Researcher: The target is a bacterial enamine/imine deaminase: MNPIFSDKAPKAVGPYCHAMESKGMLYLSGQLPIEPETMKIVSNDIELQTKQCLKNISSTLFEAGCSLNSVVKTTIFLRDMDNFVKINAIYDEFFGSHKPARSCIEVARLPMDAKIEIELIAEM

The starting nanobody, numbered sequentially along its chain, is: QLQLVESGGGLVQAGGSMRLSCAASGSISFVYEGWHRQAPGKQRELVAAIYDDETYYDDSVKGRFTISRDNTKNTVYLQMNSLKVEDTAVYYCARRPRGGTAEFYWGQGTQVTVSS

The two are predicted to dock like this:
């Protein structure tokens, strides 16, 4: 069981790691749309937030020795389900022809008042 | 048994170019090939990687560095153009075999020094 901390994603600021590898599976912490250099939410715009979450995910996957095609499950947390069509278009472009199992739910609040958070599980 | 041999480092002037190579012994197939670097007093950071046909580049090197591989020579390359003083670091090759454990194999590192 191997914890992973990425220089390219926002620093962990609590009692958790960016990802945990166990028995060939990688479990990613939920990724907020934080710019790693500033540690602030990248923008109030949902599309820019979605892109930043996915960028943070890509950095962590590659640092762990995985990629987008090794992802088996995603969970998307949205503040407002009316944004689903916009975020789905960006999500689809990010994964291309790869289609992980997915859940998408509307939540009351996210850390730092983010509009989206994404977590995932990948096979190593 | 598996050994990674890095080569191509050295001293270069800012604005110059350099190509790093990482050859693997034997006939092992790799699913992941990456280049990491560690500047003095800094943590090791991923610079570029290939996972099958997917590539990754750190923002600080996009447009300047290109990762590639030659499967016939079992070698991965990092072409570095428009080098900057801040690219000075020890560069490490990291590769992970296909169909094995999740463990990386690391080279010993090669120094790249960019002078102003």
């Amino acid at each position: 069981m191997n914890p992973i901390f990425s220089d390219k994603a926002p620093k962990a600021v609590g009692p958790y790691c960016h990802a945990m590898e166990s028995k060939g599976m990688l479990y990613l912490s939920g990724q907020l749309p934080i710019e790693p250099e500033t540690m602030k939410i990248v923008s109030n715009d949902i599309e820019l937030q979605t892109k930043q979450c996915l960028k943070n995910i890509s950095s962590t996957l590659f640092e762990a020795g995985c990629s987008l095609n090794s992802v088996v499950k995603t969970t998307i947390f949205l503040r407002d389900m009316d944004n689903f069509v916009k975020i789905n278009a960006i999500y689809d472009e990010f994964f291309g022809s790869h289609k992980p199992a997915r859940s998408c739910i509307e939540v009351a609040r996210l850390p730092m008042d983010a509009k989206i958070e994404i977590e995932l599980i990948a096979e190593m | 048994q598996l050994q990674l041999v890095e080569s191509g480092g050295g001293l270069v002037q800012a604005g110059g170019s350099m190509r790093l190579s990482c050859a693997a012994s034997g006939s092992i197939s790799f699913v992941y090939e990456g280049w990491h670097r560690q500047a003095p007093g800094k943590q090791r950071e991923l610079v570029a990687a290939i996972y099958d046909d997917e590539t990754y580049y750190d923002d600080s090197v996009k447009g300047r560095f290109t990762i590639s591989r030659d499967n016939t020579k079992n070698t991965v390359y990092l072409q570095m153009n428009s080098l900057k003083v801040e690219d000075t670091a020890v560069y490490y090759c990291a590769r992970r075999p296909r169909g094995g454990t999740a463990e990386f194999y690391w080279g010993q590192g090669t120094q790249v020094t960019v002078s102003s």

Modeller: All structures and outcomes here are computed predictions, not measurements.

Researcher: Binder Y56, in CDR2, rests against target S59 and F62. With Y56D, would you predict a stronger or weaker binder?

Modeller: Far weaker. No reliable pose emerges, but a short, charged aspartate is probably a poor substitute for a ring beside the hydrophobic F62.

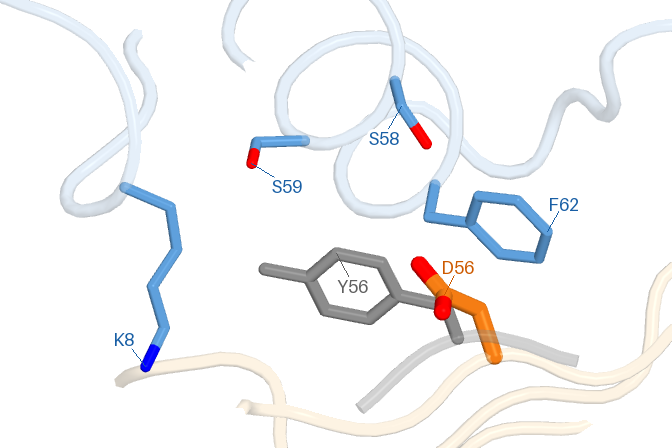
Y56D, with the old side chain gray, the new one orange, and target K8, S58, S59 and F62 blue. These views use one predicted model apiece and draw its polar contacts as dashes; the text counts only contacts that most of the models share.

Researcher: In CDR2, E54 hydrogen-bonds to target S67, N69 and the L68 and N69 backbone, while D58 forms a salt bridge with target K8. Going by the predictions, would I regret ordering E54S+D58E?

Modeller: Probably; predicted binding gets worse, and the pose is uncertain. Serine may be too short for those hydrogen bonds, though either replacement could be responsible.

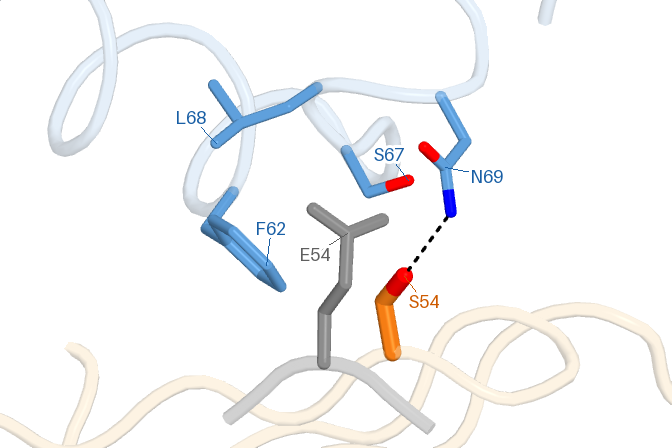
E54S beside target S67, L68 and N69.

Researcher: Would Y56N+D58A, changing the ring against target F62 and the charge facing target K8, be expected to mature affinity?

Modeller: No, it erodes predicted affinity. There is no dependable pose to inspect. Losing the ring may hurt again, but the lost charge could contribute too.

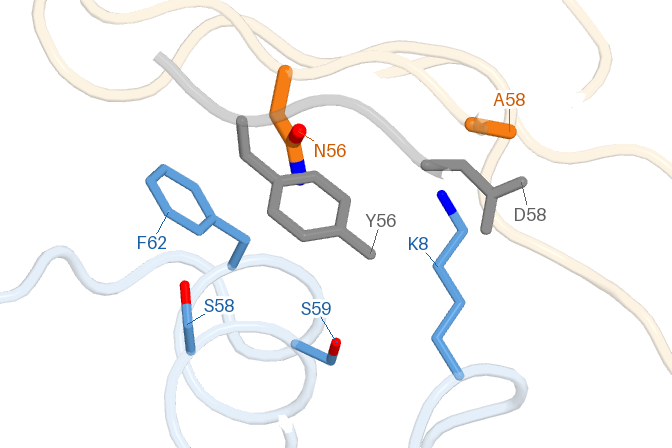
Y56N+D58A beside target K8, S59 and F62.

Researcher: A102, in CDR3, touches target M124. Would A102L disrupt modelled binding?

Modeller: No, it looks undisturbed, and the starting design remains the reference. Leucine meets target E21 instead, perhaps trading one modest contact for another.

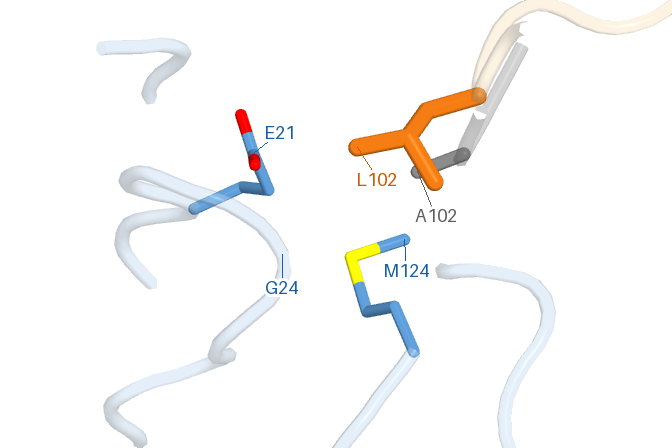
A102L beside target E21, G24 and M124.

Researcher: Y32, in CDR1, hydrogen-bonds to the target's F62 backbone and lies against its G65; T101, in CDR3, has no steady contact. What would you anticipate from Y32W+T101S?

Modeller: A large predicted improvement, making this mutant the reference. W32 keeps both interactions, S101 has no lasting partner, and binder A102 leaves target M124. The broader ring may better cover the backbone exposed at glycine, though the two replacements aren't separated.

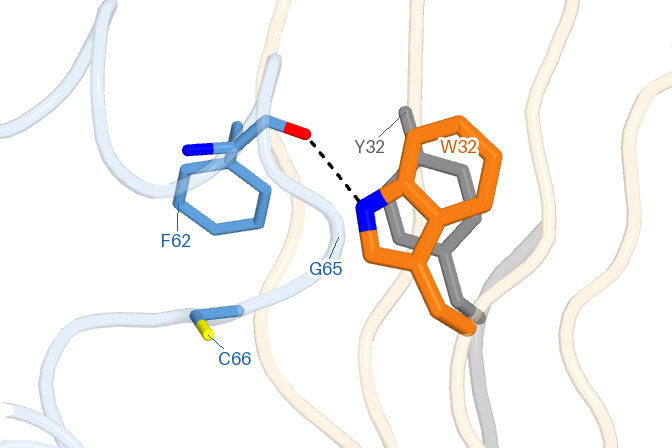
Y32W beside target F62, G65 and C66.

Researcher: Y51, in CDR2, lies along target G65, C66 and S67. Is the Y51H mutant predicted to be stronger or weaker?

Modeller: Stronger, and it becomes the reference. Histidine gives up G65 but stays against C66 and S67, adding a hydrogen bond to S67. Binder W32 and A102 also gain contact with target C66 and M124, respectively. A compact polar ring seems to suit this spot beside serine.

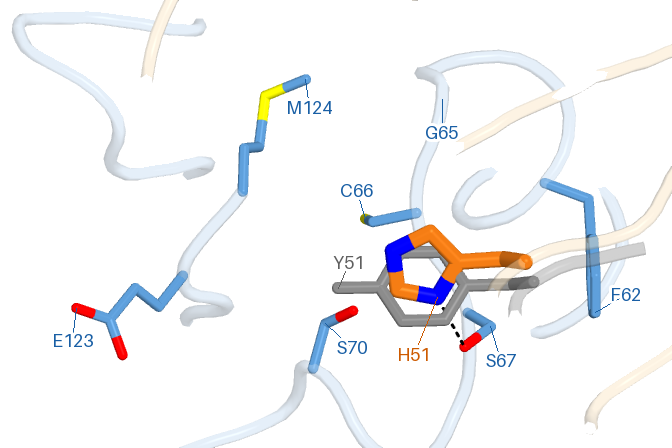
Y51H beside target G65, C66 and S67.

Researcher: E33, in CDR1, has no stable target contact, and binder D58 still pairs with target K8. Should I expect to regret ordering E33G+D58Y?

Modeller: No, predicted binding improves, and both replacements join the reference. Y58 lies against K8 without the salt bridge, and G33 has no steady partner. Binder L46 and R96 lose hydrogen bonds to target K8 and G65, respectively, and W32 leaves target C66. The contacts don't explain the gain.

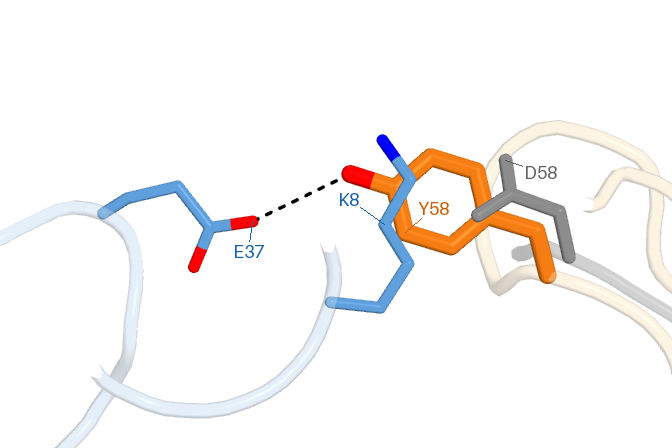
D58Y beside target K8 and E37.

Researcher: Binder W32 covers target G65 and bonds to the F62 backbone. Would W32L count as affinity-maturing in the predictions?

Modeller: No, computed affinity erodes sharply, with no trustworthy pose. Leucine has neither a flat ring nor a side-chain hydrogen-bond donor. Tyrosine and tryptophan offer both, which probably matters here.

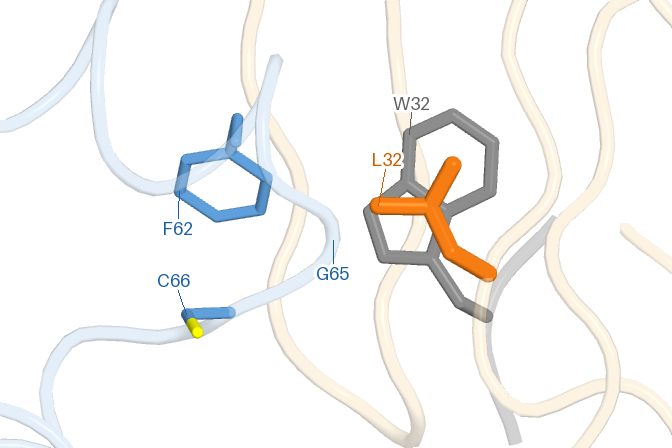
W32L beside target F62, G65 and C66.

Researcher: Binder H51 hydrogen-bonds to target S67, and G99, in CDR3, grazes target M124. Would H51Y+G99R disrupt predicted binding?

Modeller: Yes, it weakens. Tyrosine regains target G65 but loses the S67 bond, and R99 finds no steady partner, although binder R96 picks up target G65 and M124. The result fits the earlier preference for histidine, without ruling out a cost from arginine.

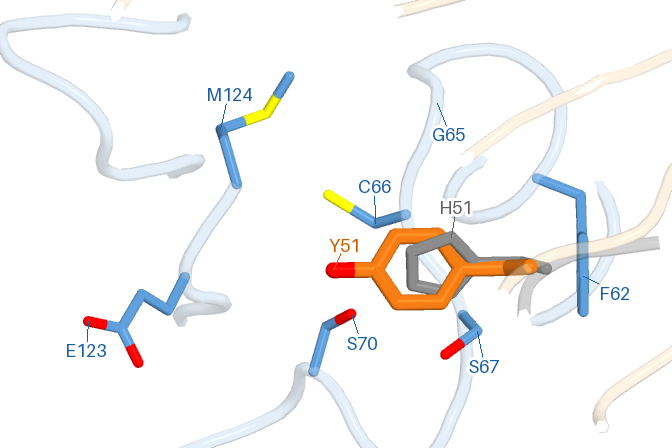
H51Y beside target G65, C66 and S67.

Researcher: Binder E54 bonds along target S67 to N69, while its neighbour T55 only brushes target F62. What do you anticipate from E54Q+T55Y?

Modeller: A decline in modelled binding. Q54 stays against that stretch but loses the hydrogen bonds, and Y55 still hardly reaches F62. Glutamate's charged oxygens may be better acceptors there than a neutral amide, though Y55 could share the blame.

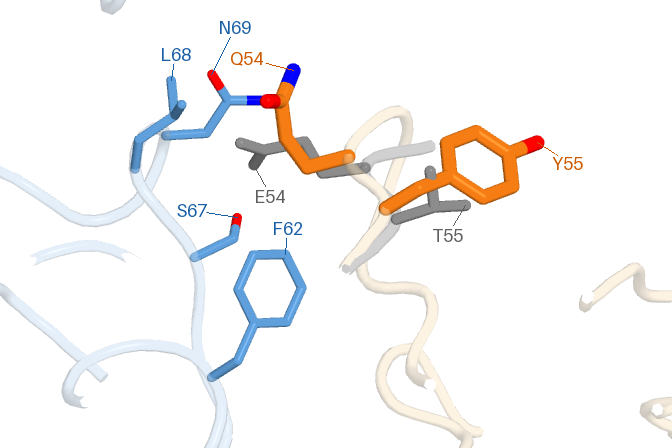
E54Q+T55Y beside target F62, S67, L68 and N69.

Researcher: D53, in CDR2, makes no consistent target contact. Would you predict a stronger or weaker binder with D53N?

Modeller: Neither; it is comparable to the reference, which stays. Asparagine makes no consistent contact either, so this charge seems to matter little.

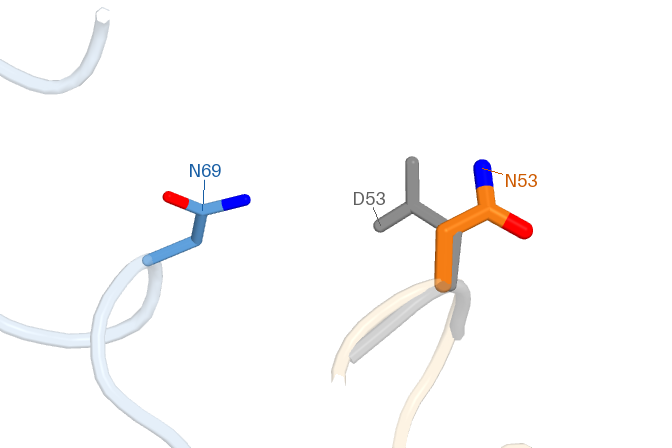
D53N with target N69.

Researcher: Binder Y58 leans on target K8, and G100, in CDR3, skims target E21, G24 and M124. Is Y58L+G100N an order I'd regret?

Modeller: Not really; predicted binding is about unchanged, so neither replacement is kept. L58 still touches K8, N100 makes a backbone-to-backbone hydrogen bond with G24, and binder R96 gains target G65 and M124. Leucine may serve much like tyrosine against lysine's long side chain, or the effects may offset each other.

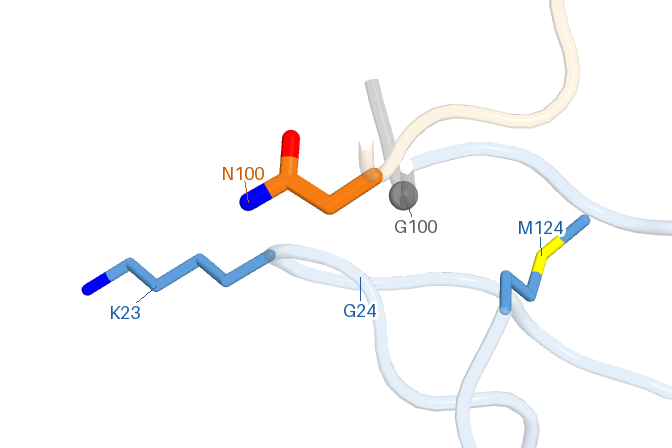
G100N beside target K23, G24 and M124.

Researcher: Binder T55 and G100 both have only glancing contacts, including target F62 and G24, respectively. Would T55H+G100H be expected to mature affinity?

Modeller: No, predicted affinity erodes. H55 scarcely meets F62, while H100 settles against G24. These contacts give no clear reason for the drop.

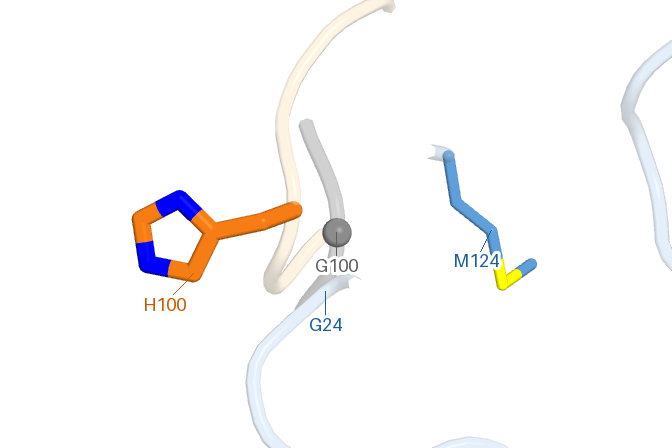
G100H beside target G24 and M124.

Researcher: Binder H51 contacts target C66 and S67, and E54 bonds along target S67 to N69. Would H51D+E54T disrupt modelled binding?

Modeller: Yes, severely. Both new residues hydrogen-bond to S67, but D51 loses C66 and T54 loses L68 and N69. The shorter side chains probably cannot span this stretch of the target.

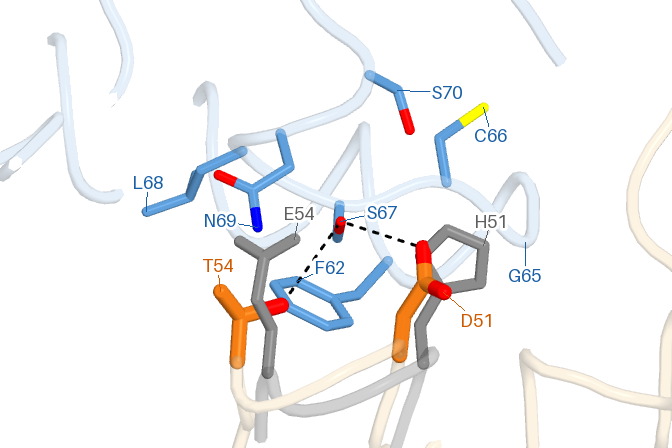
H51D+E54T beside target C66, S67, L68 and N69.

Researcher: What would you anticipate from H51D alone, replacing the ring against target C66 and S67?

Modeller: A predicted decline, though smaller than with E54T added, which supports a role for binder E54. D51 keeps the S67 bond but loses C66, and binder W32 shifts its hydrogen bond from the target's F62 backbone to that of C66. Bonding to S67 is apparently not enough; histidine's shape or lack of negative charge may also count.

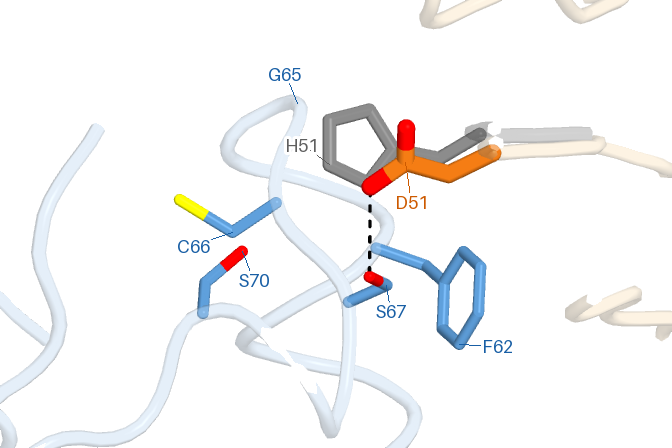
H51D beside target F62, C66 and S67.

Researcher: In the reference, H51 bonds to target S67, while Y56 rests on target F62 and hydrogen-bonds to target S59. Is H51Y+Y56M predicted to bind more strongly or more weakly?

Modeller: Far more weakly. Y51 touches target C66 and S67 without the hydrogen bond, and M56 keeps F62 but loses S59. Both losses plausibly contribute, since methionine offers hydrophobic contact but lacks tyrosine's ring and hydroxyl.

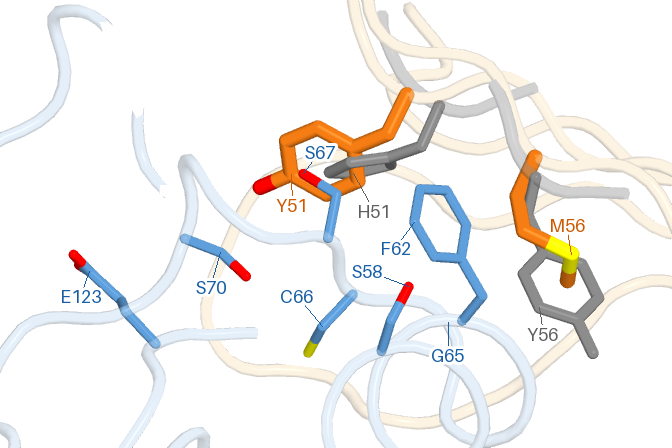
H51Y+Y56M beside target F62, C66 and S67.

Researcher: Which design comes out best overall?

Modeller: The one carrying Y32W+E33G+Y51H+D58Y+T101S. Its interface is confidently modelled, and it is predicted to bind far better than the start: QLQLVESGGGLVQAGGSMRLSCAASGSISFVWGGWHRQAPGKQRELVAAIHDDETYYYDSVKGRFTISRDNTKNTVYLQMNSLKVEDTAVYYCARRPRGGSAEFYWGQGTQVTVSS

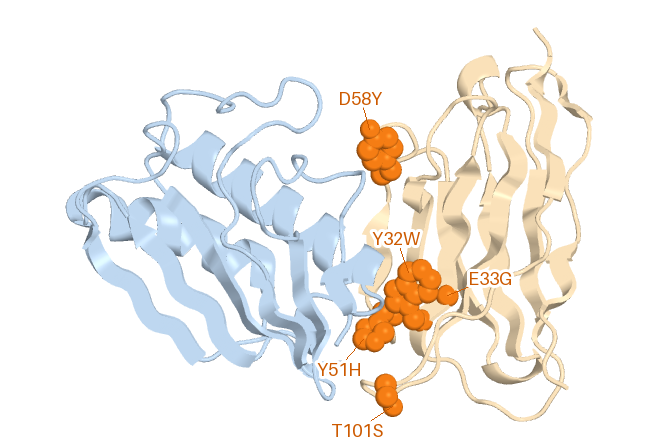
The final complex, with the target pale blue, the binder pale orange, and side chains that differ from the start as orange spheres.

Researcher: What does this target want from a binder?

Modeller: The predictions favor rings and hydrogen bonds along the target's stretch from S59 to N69. On the binder, that means an aromatic donor at 32, tryptophan in the best design, covering target G65 and bonding to the F62 backbone. They also favor histidine at 51 against target C66 and S67, glutamate at 54 reaching target S67 to N69, and tyrosine at 56 against target S59 and F62.

Around that core, framework E45 and D59 form salt bridges with target K8 and K55, respectively. Binder L46 meets target F62 and E63, and binder F104 meets target A64 and G65, though no mutant probes these supporting residues. Binder position 58 can contact target K8 without being acidic, and 53 and 102 tolerate the replacements tried.

The predictions argue against losing the ring at 32 or 56, putting aspartate or tyrosine at 51, and shortening or neutralizing E54. Bulky rings at 55 are also doubtful, although they appear only alongside other replacements.